The starting design was a nanobody set against a transcriptional repressor from a Clostridiaceae bacterium. The complexes described here were modelled, so both the structures and the binding outcomes are computed rather than measured.

Target: MNIRRQASFAKLLQRHGLKVTGIRLAILDYLSETEDHPSSETIYRTLMEQGIHCVPASIYNNVNVLKEKGVLKDLHLGDTEIRYDAMLEPHSHFYCKKCRRVWNTSIQPPVLEEKILPGFQVDDSELIYHGICSDCLFIEGN

Starting nanobody: DVQLQASGGGSVQAGGSLRLSCVASQNISSFSSLGWYRQVPGSQRERVALILGDRTKEAGSVEGRFTISRDNAKNSIYLQMNNLKPEDSAVYYCRADGYNEYWGQGTQVTVSS

Modelled complex:
């Protein structure tokens, strides 16, 4: 874990009113270096492989706390598995319904003009493309 | 950061065989998509072969002549190329795609008639 990045994540946690712990820093470090949109189980397995020993419940609880405080977003793709994303800057996703992989895209969700929902408070927006990725199209031969 | 090192290219006469290798700096079992592409000057890269999970497929233009495989213990991806034709001459690139997309540096294959 890079010392500059660790200090940056510590400040991020403090700004959101969160205690700085080794496991929270490790979760953020992993999510900051991956474009994979991992589940809690994937986060757990990856951290264990890196020598960060924990029980699965600890990962689940910490990910939920990070999400509740707005440090992460959960991503609901219509399957049974919740994925997590640490990129809070506006962007969009592509979801492949065949292999269940998720990609970031550079397309930003459109800004909602006031005139469309006057007097509403918009807290978040999300753009997800659903389809079949090029790998799955190729492997199917169609 | 993952690095892929491609090798095994060279010159061969038509009808010959070559085996390309691609060694990854990290465990390749973590990638859901592994493949080989090729490119001739002035053209776009084209997919030649793919491993997606437990499934494999080769492009129709090389079907029956090329076979993709992997060896997780050696962190390696292979392309066995048999019955080579002059039109198979290209720079061959390996690709790994999981949470990020990574490419090898390429290896030249030249098939003479």

Residues are numbered sequentially along each chain, without an antibody scheme.

The nanobody sat mainly on a helix near the target's C terminus. Its Ser33, Arg47 and Arg95 converged on target Asp135, while CDR2 covered Phe138 and Ile139. In CDR3, Asp97 paired with target Arg101, and Tyr99 lay against the target loop from Thr34 to Asp36.

## Variant 1: positions 33 and 52

Serine 33 went to tyrosine and leucine 52 to valine. The serine had hydrogen-bonded to target Asp135, and the leucine had rested on Asp135, Cys136 and Ile139. The predicted consequence was a large loss of binding, and the starting design stayed. No reliable complex emerged. A ring may not have fitted where the serine sat, though the swaps were not separated.

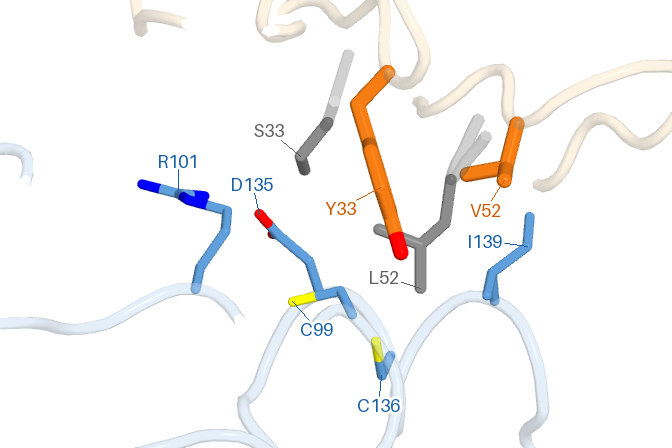
Leucine 52 to valine and serine 33 to tyrosine near target Asp135 and Ile139, with old side chains gray, new ones orange and target residues blue. Here and below, any dashes link polar atoms that lie close in one sampled model; the description keeps to bonds found in a majority of the models.

## Variant 2: positions 32, 52 and 95

Serine 32 became lysine, leucine 52 isoleucine and arginine 95 asparagine. Ser32 had only grazed target Arg101, while Leu52 lay on the helix and Arg95 formed a salt bridge with Asp135. With these swaps, the binder was predicted to bind more avidly, and they were carried forward.

Lys32 hydrogen-bonded to the backbone of target Glu35 and Val102 and lay against Arg101 and Trp103, whereas Asn95 made no lasting contact. Ile52 touched Arg101, Asp135 and Ile139. The lysine's bridge between loop and strand plausibly helped, but the credit belonged to the set.

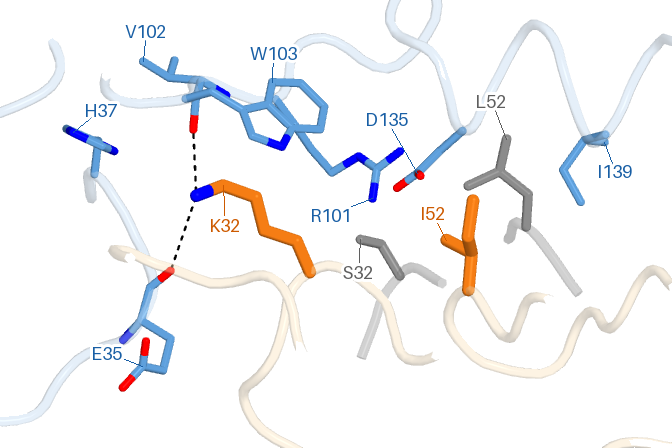
Leucine 52 to isoleucine and serine 32 to lysine, with target Glu35, Arg101, Val102, Trp103 and Asp135.

## Variant 3: positions 31, 33 and 99

Phenylalanine 31 went to tyrosine, serine 33 to asparagine and tyrosine 99 to aspartate. Phe31 had leaned on target Glu35, Ser33 had bonded to Asp135, and Tyr99 had spanned Arg4, Glu35, His37 and Asn104. This variant was expected to bind far less strongly and was dropped. It found no convincing placement. Replacing a broad ring with an acid beside an acidic loop was one likely cause.

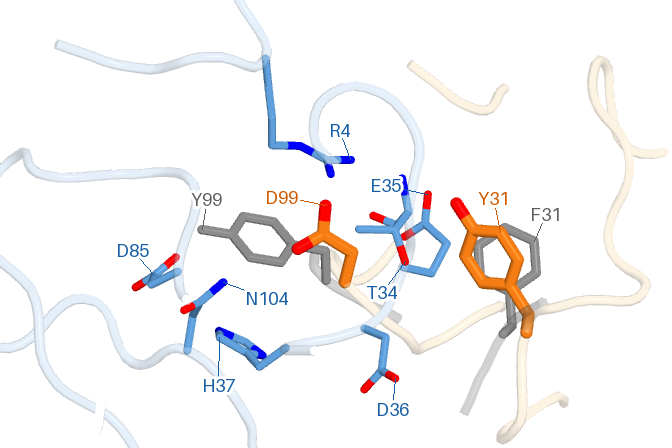
Tyrosine 99 to aspartate and phenylalanine 31 to tyrosine, laid onto the earlier pose near target Glu35, Asp36 and His37.

## Variant 4: position 55

Arginine 55, by now only brushing target Ile139, became tyrosine. The computed result was a gain, making this the best design so far. Tyr55 settled on Ile139, and binder Lys57 reached Asn142, although Ile52 lost touch with Arg101 and Ile139. An aromatic face probably covered the hydrophobic isoleucine better than a flexible, charged chain had.

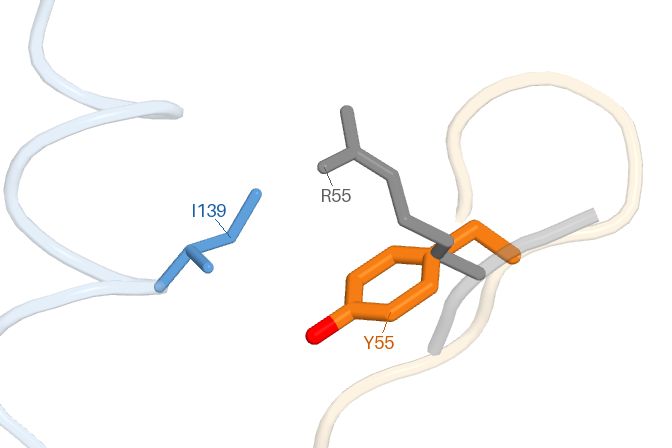
Arginine 55 to tyrosine beside target Ile139.

## Variant 5: position 52

Isoleucine 52, resting on target Asp135, was shortened to valine. With this swap, the binder was predicted to bind about as before, so isoleucine stayed. Val52 touched both Asp135 and Arg101. The extra carbon apparently mattered little, which cast more suspicion on Tyr33 in variant 1, albeit in a different background.

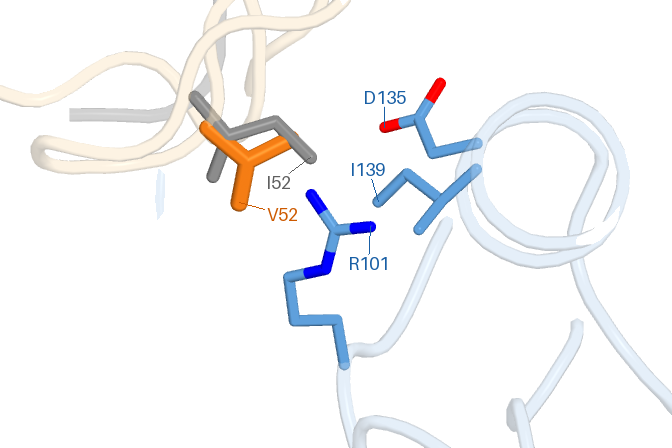
Isoleucine 52 to valine, with target Arg101, Asp135 and Ile139.

## Variant 6: positions 50, 52 and 98

Leucine 50 became lysine, isoleucine 52 glutamine and glycine 98 tyrosine. Leu50 had covered target Asp135, Phe138 and Ile139, Ile52 had touched Asp135, and Gly98 had skimmed Glu35. The variant was predicted to bind much more weakly and was set aside. The model gave no trustworthy complex. A charge on the helix's hydrophobic face could have been costly, as could bulk replacing the glycine.

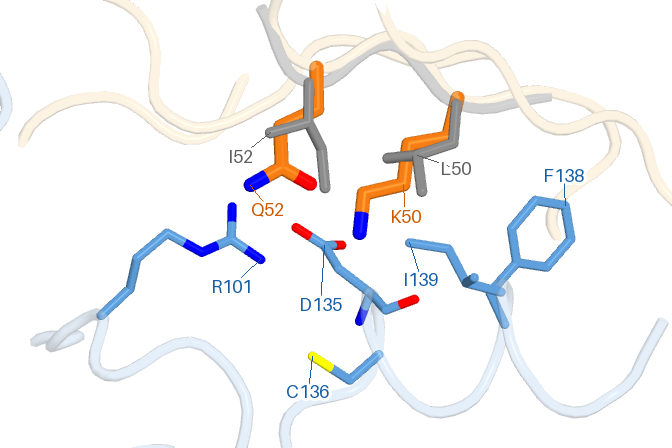
Leucine 50 to lysine and isoleucine 52 to glutamine, laid onto the earlier pose near target Asp135, Phe138 and Ile139.

## Variant 7: position 30

Serine 30, which lay against target Glu35, went to glutamate. Predicted binding showed no real difference, and serine was retained. Glu30 also lay against Glu35. The like charges carried no evident penalty, perhaps because they could turn toward solvent.

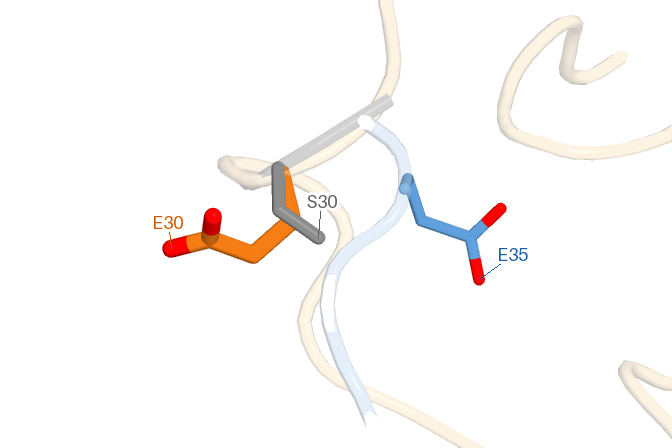
Serine 30 to glutamate beside target Glu35.

## Variant 8: positions 97 and 101

In CDR3, aspartate 97 became serine and glutamate 101 leucine. Asp97 had hydrogen-bonded to target Trp103, and Glu101 had no settled partner. With both swaps, the binder was expected to bind more avidly, and it became the best design so far.

Ser97 preserved the bond to Trp103, which Leu101 just reached. Binder Lys32 added contact with Val102, and Tyr99 with Asp36. Shedding two negative charges may have suited a site bearing Glu35, Asp36 and Asp135, though neither swap was tested alone.

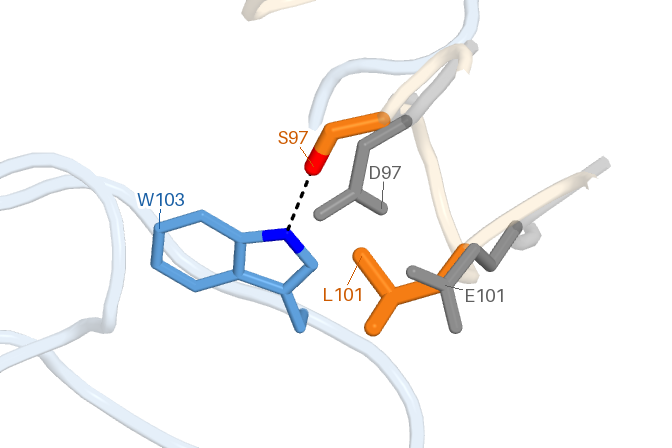
Aspartate 97 to serine and glutamate 101 to leucine, with target Trp103.

## Variant 9: arginine at position 32

Lysine 32 went to arginine. The lysine had bonded to the backbone of target Glu35 and Val102 while lying along Arg101, Val102 and Trp103. The variant was predicted to bind far less strongly, so lysine stayed. Arg32 lost those bonds and sat against target Arg101, like charge beside like. Since lysine was positive too, the likelier explanation was shape: its compact tip fitted where the broad guanidinium could not.

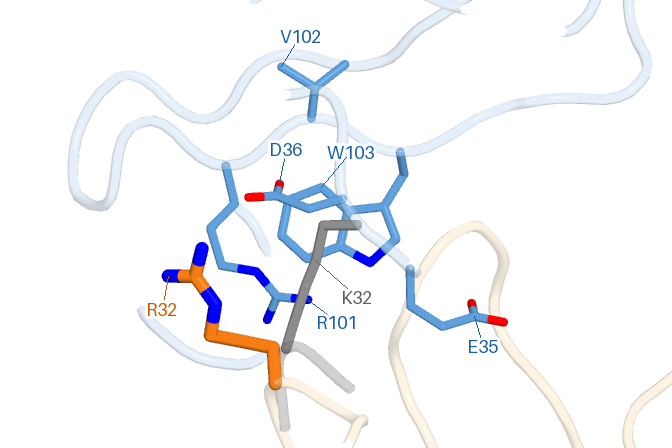
Lysine 32 to arginine, with target Glu35, Arg101, Val102 and Trp103.

## Variant 10: serine at position 32

The same bridging lysine 32 was returned to serine. The modelled effect was a loss, smaller than with arginine, and lysine again stayed. Ser32 hydrogen-bonded to target Arg101 but reached neither Glu35 nor Val102. It seemed too short to bridge them, while avoiding arginine's repulsion. This single swap supported a real contribution from the lysine.

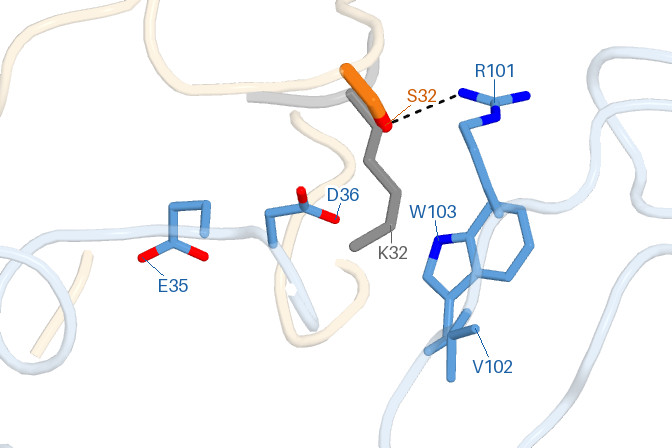
Lysine 32 to serine, with target Glu35, Arg101, Val102 and Trp103.

## Variant 11: positions 55, 99 and 102

Tyrosines 55 and 99 became phenylalanine, and tyrosine 102 became lysine. Tyr55 had covered target Ile139, and Tyr102 had bonded to Glu35. Tyr99 had nestled among Arg4, Glu35, Asp36, His37, Met87 and Asn104. With these swaps, the binder was predicted to bind far less avidly, and none was kept.

Phe55 remained on Ile139, but Phe99 moved to target Phe94 and Thr105, and Lys102 found no stable partner. Losing the CDR3 hydrogen bonds to the acidic loop probably let the pose shift.

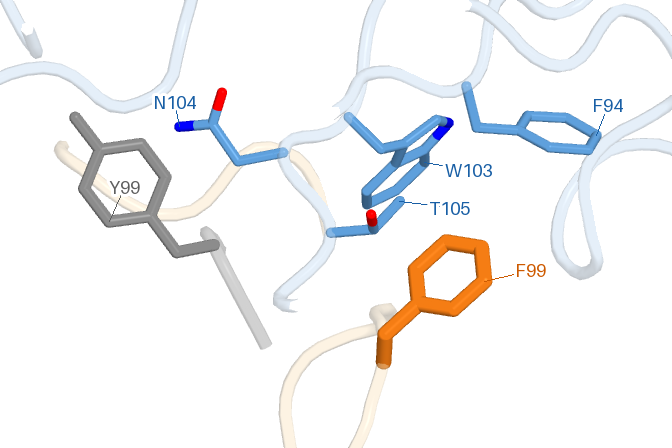
Tyrosine 99 to phenylalanine, with the old binder laid onto the new pose near target Phe94, Asn104 and Thr105.

## Variant 12: positions 58, 97 and 99

Glutamate 58 went to lysine, serine 97 to threonine and tyrosine 99 to asparagine. Glu58 had grazed target Phe138, Ser97 had bonded to Trp103, and Tyr99 had spanned the loop and Asn104. The variant was expected to bind much less strongly and was discarded.

Asn99 hydrogen-bonded well to the loop but no longer reached Arg4 or Met87. Thr97 lost the bond to Trp103, and Lys58 stayed marginal. Polar bonds may have been a poor substitute for the ring's coverage.

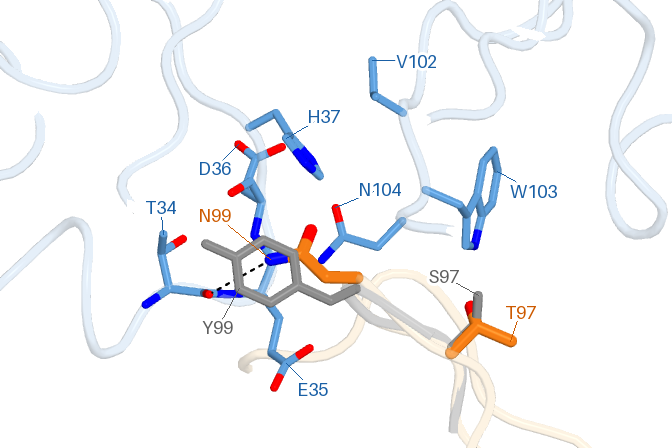
Tyrosine 99 to asparagine and serine 97 to threonine, with target Glu35, Asp36, His37 and Trp103.

## Variant 13: positions 55 and 99

Tyrosine 55, on target Ile139, became lysine, and tyrosine 99, between the loop and Asn104, became phenylalanine. The prediction was a large loss, and both tyrosines stayed. Lys55 left Ile139, consistent with that spot preferring a ring. Phe99 held its place this time, but lost Met87 and the bond to the Asp36 backbone. Either swap could have contributed.

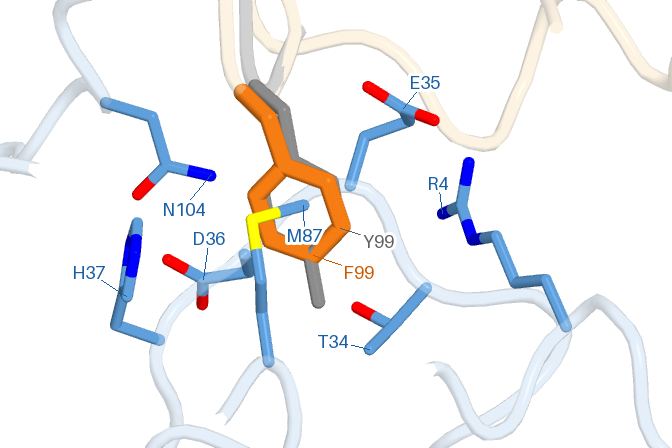
Tyrosine 99 to phenylalanine among target Arg4, Glu35, Asp36, Met87 and Asn104.

## Variant 14: positions 33, 59 and 101

Serine 33 and alanine 59 both went to tyrosine, and leucine 101 to isoleucine. They had touched target Asp135, Phe138 and, faintly, Trp103, respectively. With these swaps, the binder was predicted to bind far less avidly, and they were dropped. No dependable complex formed. Two rings replacing small interface residues suggested crowding.

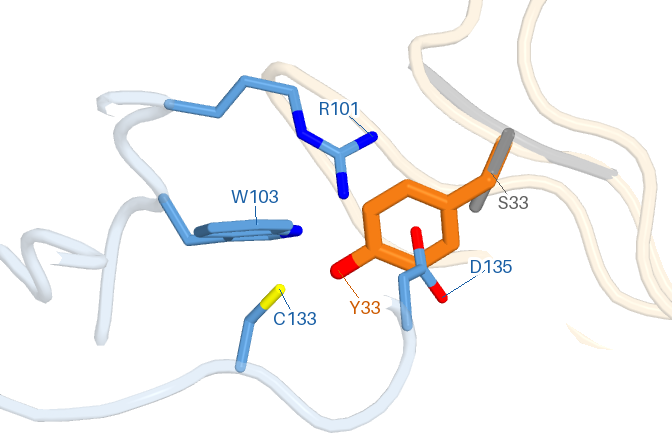
Serine 33 to tyrosine, laid onto the earlier pose near target Arg101, Trp103 and Asp135.

## Variant 15: positions 33 and 58

Serine 33, bonded to target Asp135, became asparagine, and glutamate 58, at the edge of Phe138, became glutamine. The variant was predicted to bind much less strongly and was not kept. Gln58 remained peripheral. Asn33 bonded to both Asp135 and Arg101, but neighboring Lys32 lost its hydrogen bonds to Glu35, Arg101 and Val102. Even modest growth at position 33 may have displaced the lysine.

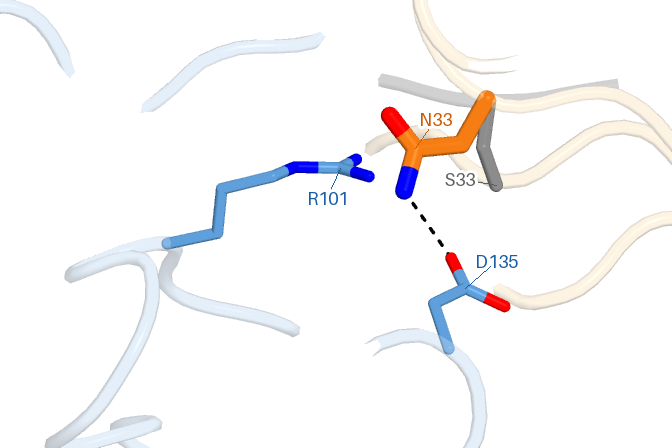
Serine 33 to asparagine, with target Arg101 and Asp135.

## What the target wants

The best design overall was variant 8, carrying Lys32, Ile52, Tyr55, Asn95, Ser97 and Leu101. Its interface was modelled with confidence, and its predicted binding was far better than the starting design's.

Final nanobody: DVQLQASGGGSVQAGGSLRLSCVASQNISSFKSLGWYRQVPGSQRERVALIIGDYTKEAGSVEGRFTISRDNAKNSIYLQMNNLKPEDSAVYYCNASGYNLYWGQGTQVTVSS

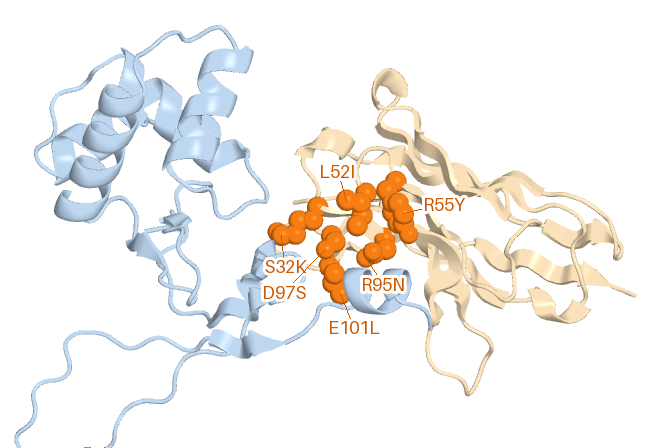
The final complex, with the target pale blue, the binder pale orange and side chains that differ from the start as orange spheres.

The predictions favored a binder that held the target's helix, strand and acidic loop together. On the helix, Ser33 and Arg47 supplied hydrogen-bonding and charged partners for target Asp135, while Leu50, Tyr55, Lys57 and Ala59 covered Phe138 and Ile139. Between strand and loop, position 32 specifically favored lysine, reaching the target backbone at Glu35 and Val102. In CDR3, a small hydroxyl at 97 met target Trp103, and tyrosines at 99 and 102 offered the loop both rings and hydrogen bonds. Positions 30 and 52 tolerated the single swaps tried.

The clearest things to avoid were arginine or serine at 32, and arginine at 55 did less well than tyrosine. Enlarging Ser33, replacing Tyr99 or putting lysine on the helix's hydrophobic face also accompanied large predicted losses, though always alongside other swaps.